Designing a Nanobody Against a Flavin Reductase Family Protein

The target is a flavin reductase family protein from Sphingomonadales, possibly a single domain of the full protein. The binder is a nanobody, numbered sequentially along its chain rather than by an antibody scheme.

Target sequence: MTVAEPEQPGFADAYRIAQRNVASSVHLITTQHRGMPAGMTATAVCSLSFDPHSMLICVNKSASIFDTIERAGSFAINVLSEEDGDIATMFGSTKLTPLRFQSGSWSKLNGNPILQSAVANIACRTISTMDVGTHRVFAANVVAVRTRENCRPLLYKAGEYCSAETLPPLARLMAA

Starting binder: EVQLVESGGGLVQAGGSLRLSCVASGIAIEDEDFAWYRQPPGNERDWVATIEKDDTEYADSVKGRFTVSRDNAKNTLYLQMNSLEPEDTATYYCWDTDLFIWGQGTLVTVSS

Folding the sequences together gives this model.
């Protein structure tokens, strides 16, 4: 087993391989300014705290959503369901930007567009930001939530969309 | 089917006035939020005004000259444009911010 370090040849590949092993929930970040919606597919999303209820997202400053989310001061996090794979692909591609809001079923939560098919929608108000390299980190308070029943979250691993399976307790016990 | 149809555009002299209409079908406008945008010849669409529930906002370039309103009984949005300038020449569009639907646009030409 070798440890790769930034100055060594092949570090970028080693880091990419490590990142491909991370399984992540797929999110859609949505916002609006002057009635014009913007959105992006994201995996760099996490819960910060339950006191206060807060979320963190990371946005590339060159992404098409960046100016809108900065000016809006608010956004929604849409935790995508397994049925949302086409929408996730659409909002993850700069070539497909003009098509992004032409499909899907949309409503509003705290003034921002939300995708109705998502497992959950989390409305956020930005409270703090920090610039790191090419990205801005947004910390935000949660101001509203909506959850759908009987749907499964969309996951992403190693370049593929996938689904989550709960490990059965009985199967685990029997294997031990 | 939801449609937005703008009308009321035309040729007008600088300093004149024009009222644009946006007639909606398939929805009740009282349940939706809207914006007016315009596209000058050879340029991108620019924001003109937003009309939401209790609030209106205007671009600095039109503030004090343009007024948005709605008539729920006629299912129609209006853009009243006063003191028109040649720089106001554009195709004007209404935009449903809930459903993400554009109208077809109406051309306004302001001659000097």
């Amino acid at each position: 087993m070798t440890v790769a370090e930034p100055e060594q040849p092949g570090f970028a590949d080693a880091y990419r391989i490590a990142q491909r092993n991370v399984a992540s929930s797929v999110h859609l970040i949505t916002t609006q300014h002057r009635g014009m919606p913007a959105g992006m597919t994201a995996t760099a999303v996490c819960s910060l705290s339950f006191d206060p209820h807060s979320m963190l997202i990371c946005v590339n400053k060159s992404a098409s959503i960046f100016d809108t989310i900065e000016r809006a001061g608010s956004f929604a996090i849409n935790v995508l369901s397994e049925e949302d794979g086409d929408i996730a692909t659409m909002f993850g591609s700069t070539k497909l930007t003009p098509l992004r809001f032409q499909s899907g079923s949309w409503s509003k939560l705290n003034g921002n567009p939300i995708l109705q098919s998502a497992v959950a929608n989390i409305a956020c108000r930005t409270i703090s930001t920090m610039d790191v390299g090419t990205h801005r980190v947004f910390a935000a308070n949660v101001v509203a939530v909506r959850t759908r029943e009987n749907c499964r979250p969309l996951l992403y691993k190693a370049g593929e969309y996938c689904s989550a399976e709960t490990l059965p307790p009985l199967a685990r016990l029997m294997a031990a | 089917e939801v449609q937005l149809v703008e009308s009321g555009g035309g040729l007008v002299q600088a300093g004149g006035s024009l009222r644009l209409s946006c007639v909606a079908s398939g929805i009740a406008i009282e349940d939706e939020d809207f914006a007016w945008y315009r596209q000058p010849p050879g340029n991108e669409r620019d924001w003109v005004a937003t009309i939401e529930k209790d609030d209106t906002e205007y671009a600095d370039s039109v503030k004090g000259r343009f007024t948005v309103s709605r008539d729920n009984a006629k299912n129609t949005l209006y853009l009243q444009m006063n003191s028109l300038e040649p720089e106001d020449t554009a195709t004007y569009y209404c935009w449903d911010t809930d459903l993400f639907i554009w109208g077809q646009g109406t051309l306004v030409t302001v001659s000097s």

All structures and binding outcomes here are computed predictions, not laboratory measurements.

The site has two neighbouring parts. Target Q32 to P37 form a loop with its flanking strands, while target F101, W106, K108 and P113 present rings and a positive charge. The starting binder meets the loop with framework residues Y37, W47 and W102, and with W95 and T97 of CDR3. Binder D33, T97 and D98 surround target K108, and binder F100 lies among the rings. Each candidate carries several swaps and is compared with the incumbent, the best design so far.

(1) The first candidate carries W95->S, T97->W and D98->E. In the incumbent, W95 hydrogen-bonds to the backbone of target G35 and rests against M36 and P37. T97 touches target G35 and hydrogen-bonds to K108, with which D98 forms a salt bridge. Were the binder to take on these swaps, the predicted result would be a large loss of binding. No reliable pose emerges. Removing one large ring and inserting another nearby may spoil the fit, though no swap can be blamed individually.

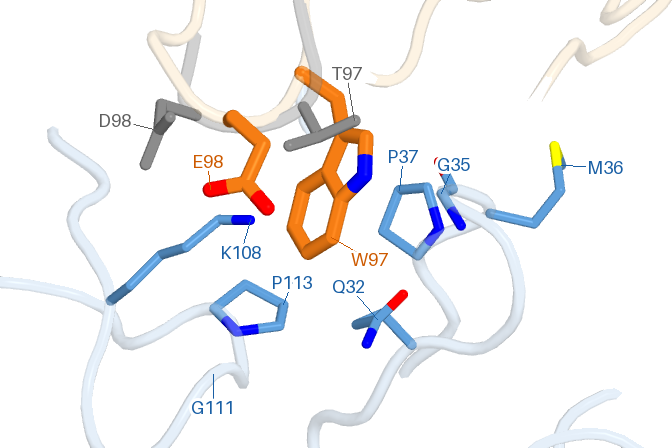
T97->W and D98->E near target G35, P37 and K108, with old side chains gray, new ones orange and target residues blue. The close-ups each come from a single predicted structure, whose polar contacts are dashed; the description keeps to bonds found in a majority of the models.

(2) D33->E lengthens a CDR1 acid paired with target K108, and F100->V replaces the ring lying against target P37, F101, W106 and P113. The binder bearing these swaps is predicted to stick far worse than the incumbent. Its position on the target is uncertain. Glutamate keeps the charge, whereas valine may be too short to span the hydrophobic patch.

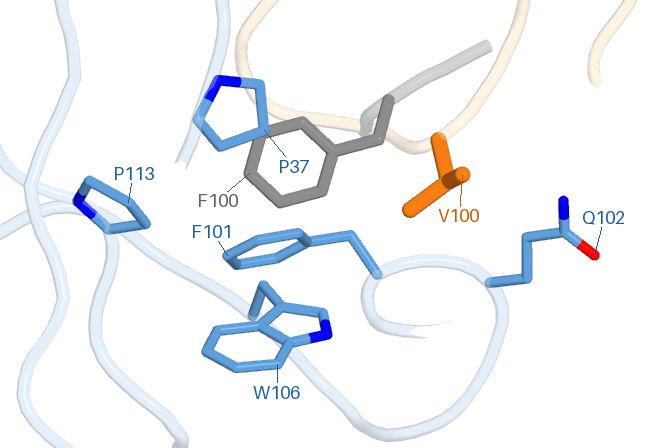
F100->V, laid onto the earlier pose, beside target P37, F101, W106 and P113.

(3) T50->V changes a CDR2 residue that grazes target R34, and D98->W changes an acid paired with target K108. The modelled interaction with this variant suffers badly. No convincing complex forms. Tryptophan cannot make a salt bridge, a plausible cost, although the loss of the threonine hydroxyl may also count.

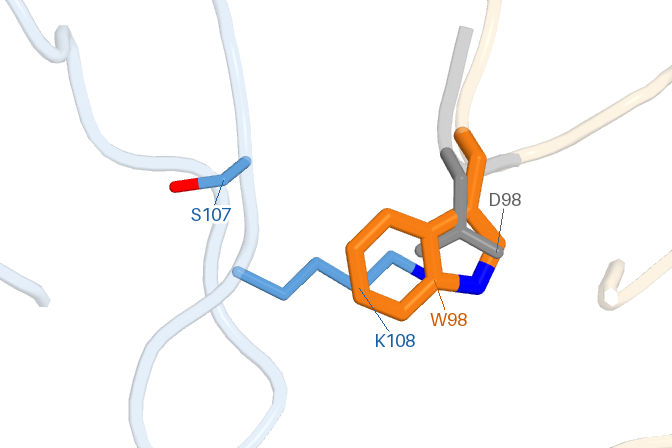
D98->W beside target S107 and K108.

(4) This candidate combines D33->E, T50->N and F100->A, at positions that meet target K108, the edge of R34 and the ring patch, respectively. According to the model, the combination likely diminishes binding greatly. The binder finds no dependable placement. Alanine would leave most of the phenyl ring's space empty, which may be the main trouble.

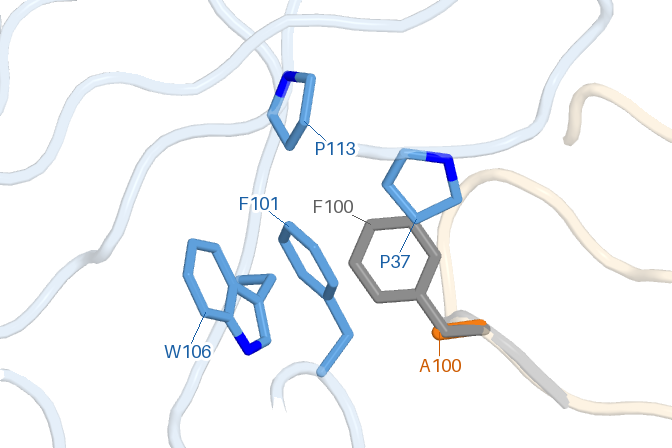
F100->A, laid onto the earlier pose, with target P37, F101, W106 and P113.

(5) L99->A trims a CDR3 residue with no lasting target contact, and F100->M replaces its neighbour in the ring patch. Compared with the incumbent, these swaps produce much looser predicted binding. The pose is unresolved. Methionine is hydrophobic but flexible, and perhaps cannot stand in for a flat face against prolines and aromatic rings.

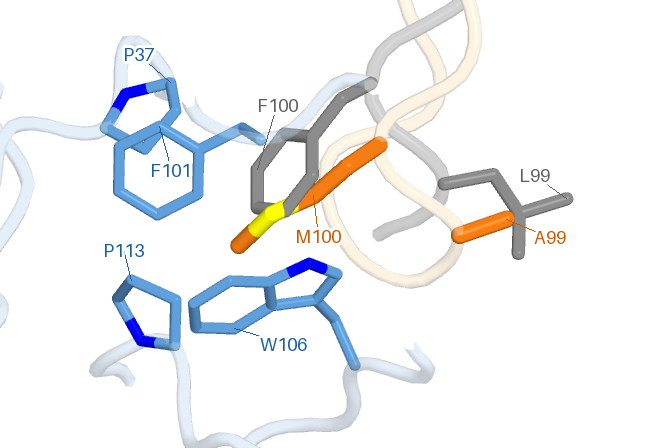
F100->M and L99->A near target P37, F101, W106 and P113.

(6) T97->S and D98->R alter two partners of target K108, the first of which also touches target G35. Were the binder to adopt both, the expected result would be a severe loss of binding. The model cannot place it with confidence. Serine retains a hydroxyl, but arginine puts a positive charge beside the lysine, probably turning attraction into repulsion.

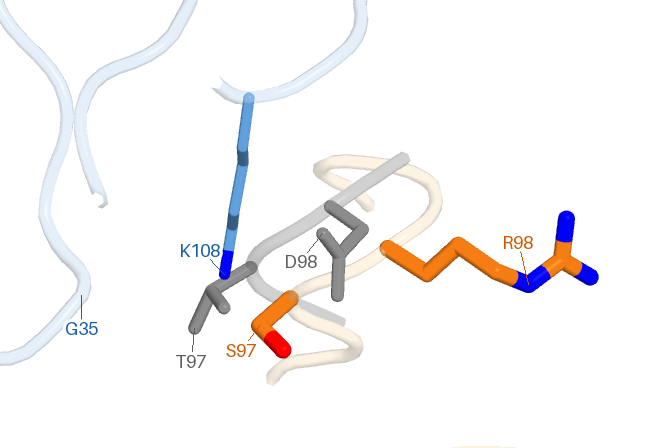
T97->S and D98->R beside target G35 and K108.

(7) A35->D and T50->I change residues that brush target R34, while W95->K replaces the ring spanning target G35 to P37. The binder bearing all three is predicted to hold far less well than the incumbent. No trustworthy pose results. An acid near arginine could be useful in principle, but lysine lacks tryptophan's broad surface, and two new charges may be costly to bury.

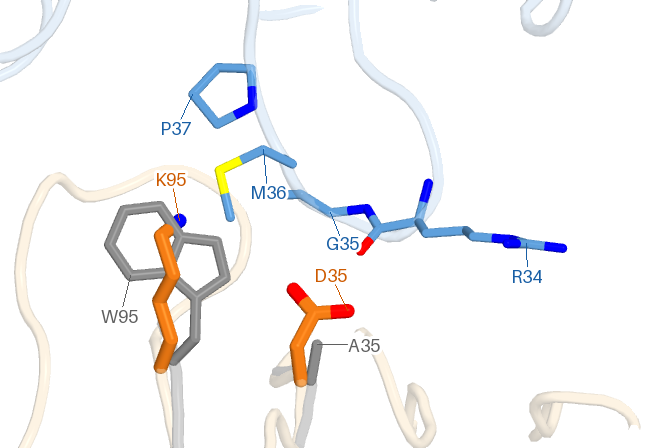
W95->K and A35->D, laid onto the earlier pose, along target R34 to P37.

(8) I29->V and F34->Y in CDR1 join D54->E in CDR2. None of the old residues has a steady contact with the target. The predicted interaction benefits, and this candidate becomes the incumbent with all three swaps. The new residues also stay clear of the target, so contacts do not explain the gain. These conservative changes may influence how the binder's own loops sit.

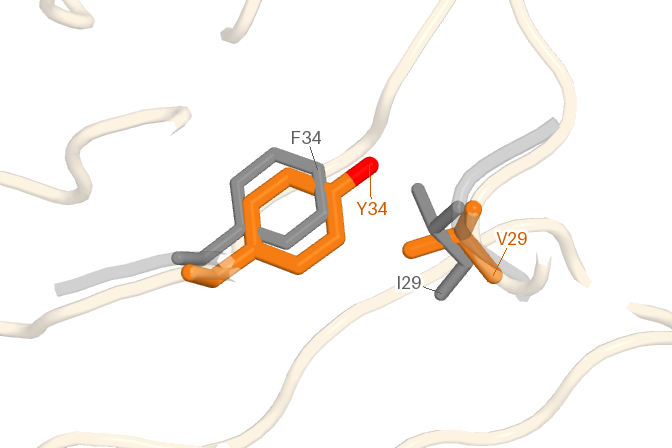
I29->V and F34->Y, with no target residue close enough to draw.

(9) E30->S and E32->H replace two CDR1 acids, neither in regular contact with the target. From what the model says, the pair likely enhances binding, and both swaps are carried forward. Neither serine nor histidine gains a steady contact. Having less negative charge near binder D33 might settle the loop, but that is conjecture.

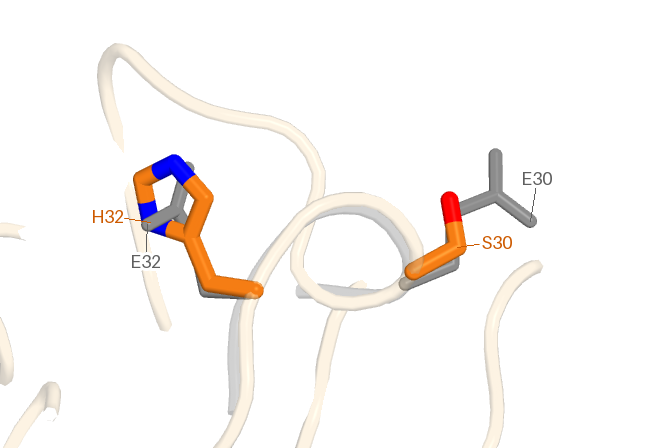
E30->S and E32->H, with no target residue near enough to show.

(10) T97->W and D98->E return, now with W95 intact. The old residues hold target K108 by a hydrogen bond and a salt bridge, and T97 lies against target G35. Relative to the incumbent, the pair produces far looser predicted binding. Again there is no reliable pose, so these swaps are damaging even without W95->S. Tryptophan may crowd the space while removing the hydroxyl, and glutamate may misplace the charge.

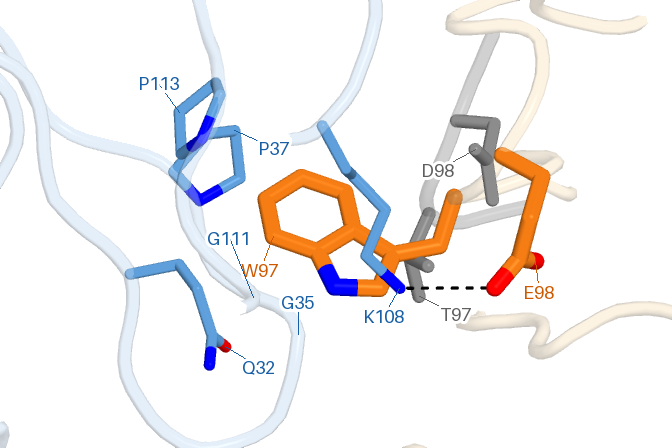
T97->W and D98->E among target Q32, G35, P37, K108 and P113.

(11) T97->G removes the side chain between target G35 and K108, and F100->Y adds a hydroxyl to the ring in the hydrophobic patch. Were the binder to take on both, the computed result would be a steep drop in binding. Its placement becomes doubtful. Glycine gives up the hydroxyl's hydrogen bond and may loosen CDR3; the tyrosine's share is unknown.

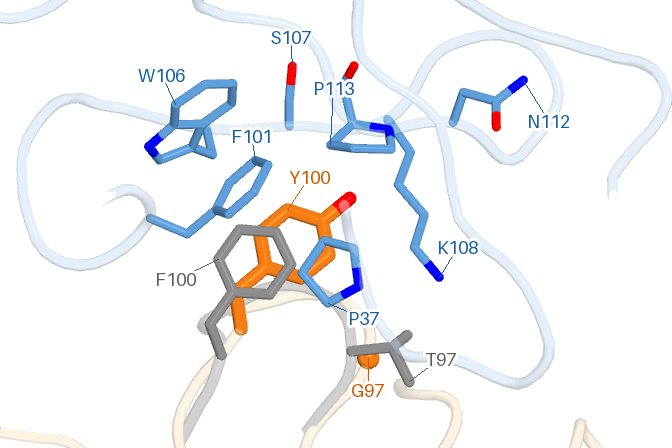
F100->Y and T97->G near target P37, F101, W106, K108 and P113.

(12) D98->E extends the acid paired with target K108, and F100->L alters the residue against target P37, F101, W106 and P113. The binder bearing them is expected to stick much worse than the incumbent. No clear binding arrangement emerges. Since charge and hydrophobic character are both preserved, the result suggests that exact reach or shape matters at one position or both.

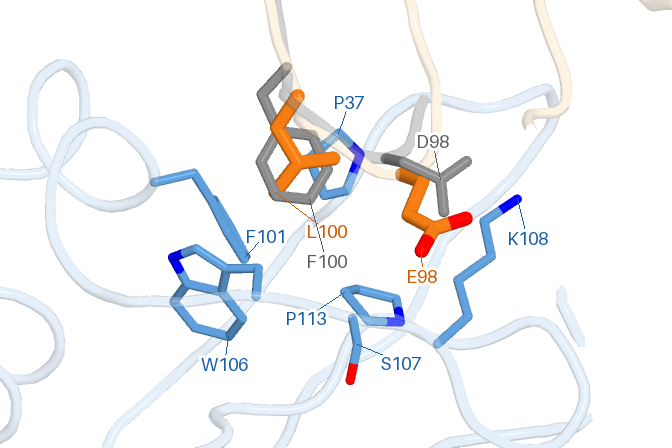
D98->E and F100->L beside target K108, P37, F101, W106 and P113.

(13) D33->P replaces the CDR1 partner of target K108, and F100->Y again modifies the ring facing the hydrophobic patch. The modelled interaction suffers heavily. The complex is too uncertain for contacts to be read. Proline removes the charge and constrains the backbone, either of which could hurt, but its effect cannot be separated from the tyrosine's.

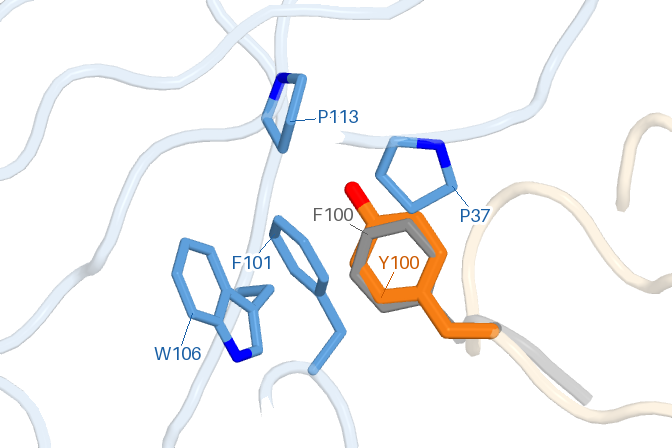
F100->Y with target P37, F101, W106 and P113.

(14) A28->N in CDR1 accompanies T56->I in CDR2. Neither old residue touches the target consistently. The model indicates that these swaps likely enhance binding, and both pass into the new incumbent. The replacements make no steady contacts either, leaving the gain unexplained by the interface. Isoleucine favours extended backbones and might steady the end of CDR2.

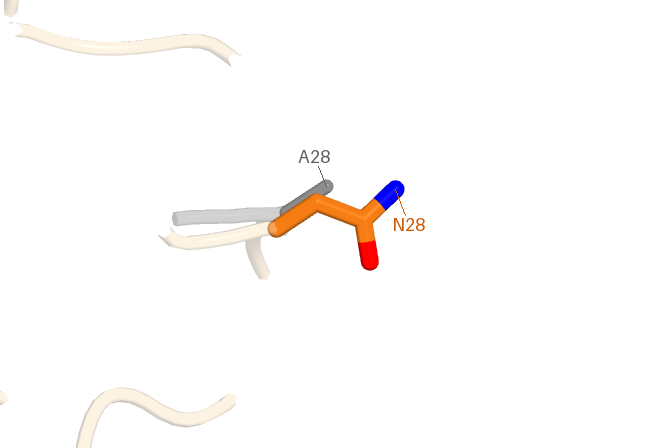
A28->N, with no target residue within drawing distance.

(15) D33->Y and F100->Y put tyrosine in place of both an acid paired with target K108 and the ring in the hydrophobic patch. Compared with the incumbent, they produce much looser predicted binding. Here the pose can be read. Binder Y100 keeps the phenylalanine's partners and adds a backbone hydrogen bond with target Q102, and binder T97 gains one with K108. Binder Y33, however, only grazes that lysine. The lost salt bridge is the likelier cause, and the added bonds evidently do not make up the loss.

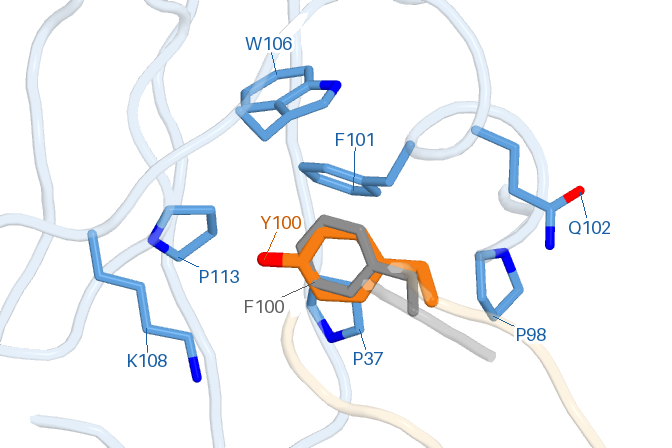
F100->Y among target P37, F101, Q102, W106 and P113.

(16) D33->E is paired with T50->V. The aspartate forms a salt bridge with target K108, and the threonine now lightly touches target R34 and G35. Were the binder to accept both swaps, the predicted result would be a large loss of binding. Yet E33 keeps the salt bridge and V50 rests against R34, so the contacts offer no explanation. The longer acid may be strained, or the threonine hydroxyl may have a structural role.

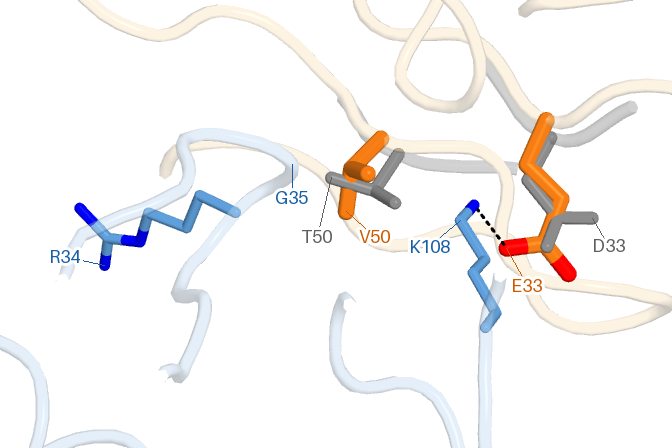
T50->V and D33->E beside target R34, G35 and K108.

(17) Y34->F reverses an earlier swap, and L99->A shortens a CDR3 side chain. Neither binder position has a persistent target contact. The binder bearing both is predicted to stick about as well as the incumbent, which stays. The new residues remain out of contact. Unless the effects cancel, the hydroxyl at 34 matters little, and the tolerance of alanine at 99 points to F100->M as the trouble in candidate 5.

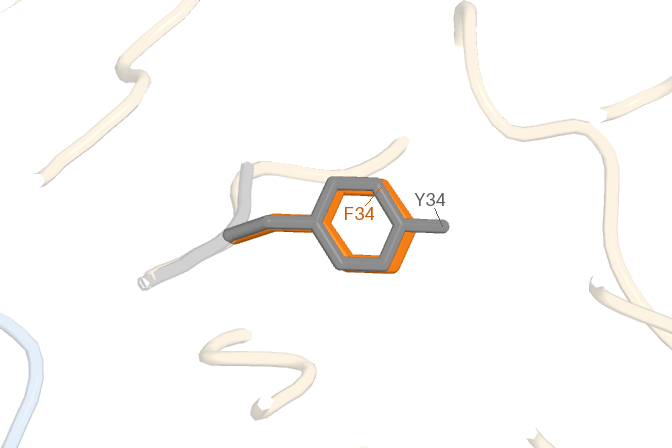
Y34->F, with no target residue close enough to appear.

(18) S30->E restores an original acid, alongside K53->G in CDR2 and L99->A. None of the outgoing residues engages the target steadily. The predicted interaction is essentially unaffected, and the incumbent is retained. No steady contacts appear at these positions, which seem tolerant of changes in size or charge, at least in this combination.

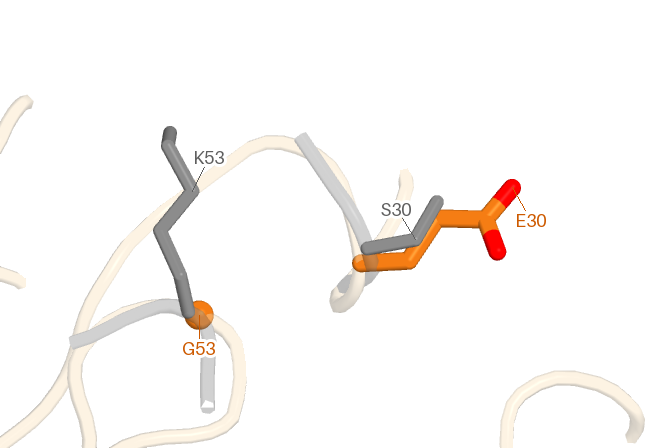
S30->E and K53->G, with no target residue nearby to draw.

The best design overall is candidate 14, which carries A28->N, I29->V, E30->S, E32->H, F34->Y, D54->E and T56->I.

Final binder: EVQLVESGGGLVQAGGSLRLSCVASGINVSDHDYAWYRQPPGNERDWVATIEKEDIEYADSVKGRFTVSRDNAKNTLYLQMNSLEPEDTATYYCWDTDLFIWGQGTLVTVSS

It is predicted to bind far better than the starting design, with moderate confidence in the interface. Its contacts are nearly unchanged, although binder W95 now rests against target G35 and M36 rather than M36 and P37.

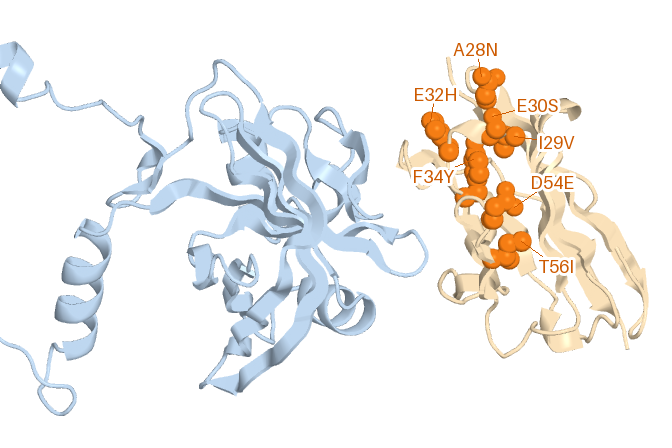
The final complex, with the target pale blue, the binder pale orange and side chains that differ from the start as orange spheres.

Against this target, the predictions favor preserving the contacting residues and varying nearby CDR1 and CDR2 positions that do not touch it. Target K108 is best served by short acids at binder positions 33 and 98, with threonine's compact hydroxyl at 97. The patch of target P37, F101, W106 and P113 suits a flat aromatic ring at binder 100, preferably phenylalanine. The target loop from R34 to M36 is met by binder aromatics: Y37 and W95 hydrogen-bond to its backbone, while W47 and W102 cover R34 and M36. Of these, only W95 was varied.

The changes to avoid are nonaromatic residues at 95 or 100, bulk or glycine at 97, loss or reversal of the charges around target K108, and replacement of binder T50. Even lengthening aspartate to glutamate at 33 or 98 appears only in candidates with much weaker predicted binding. Because swaps always came in groups, these preferences are inferences from combinations.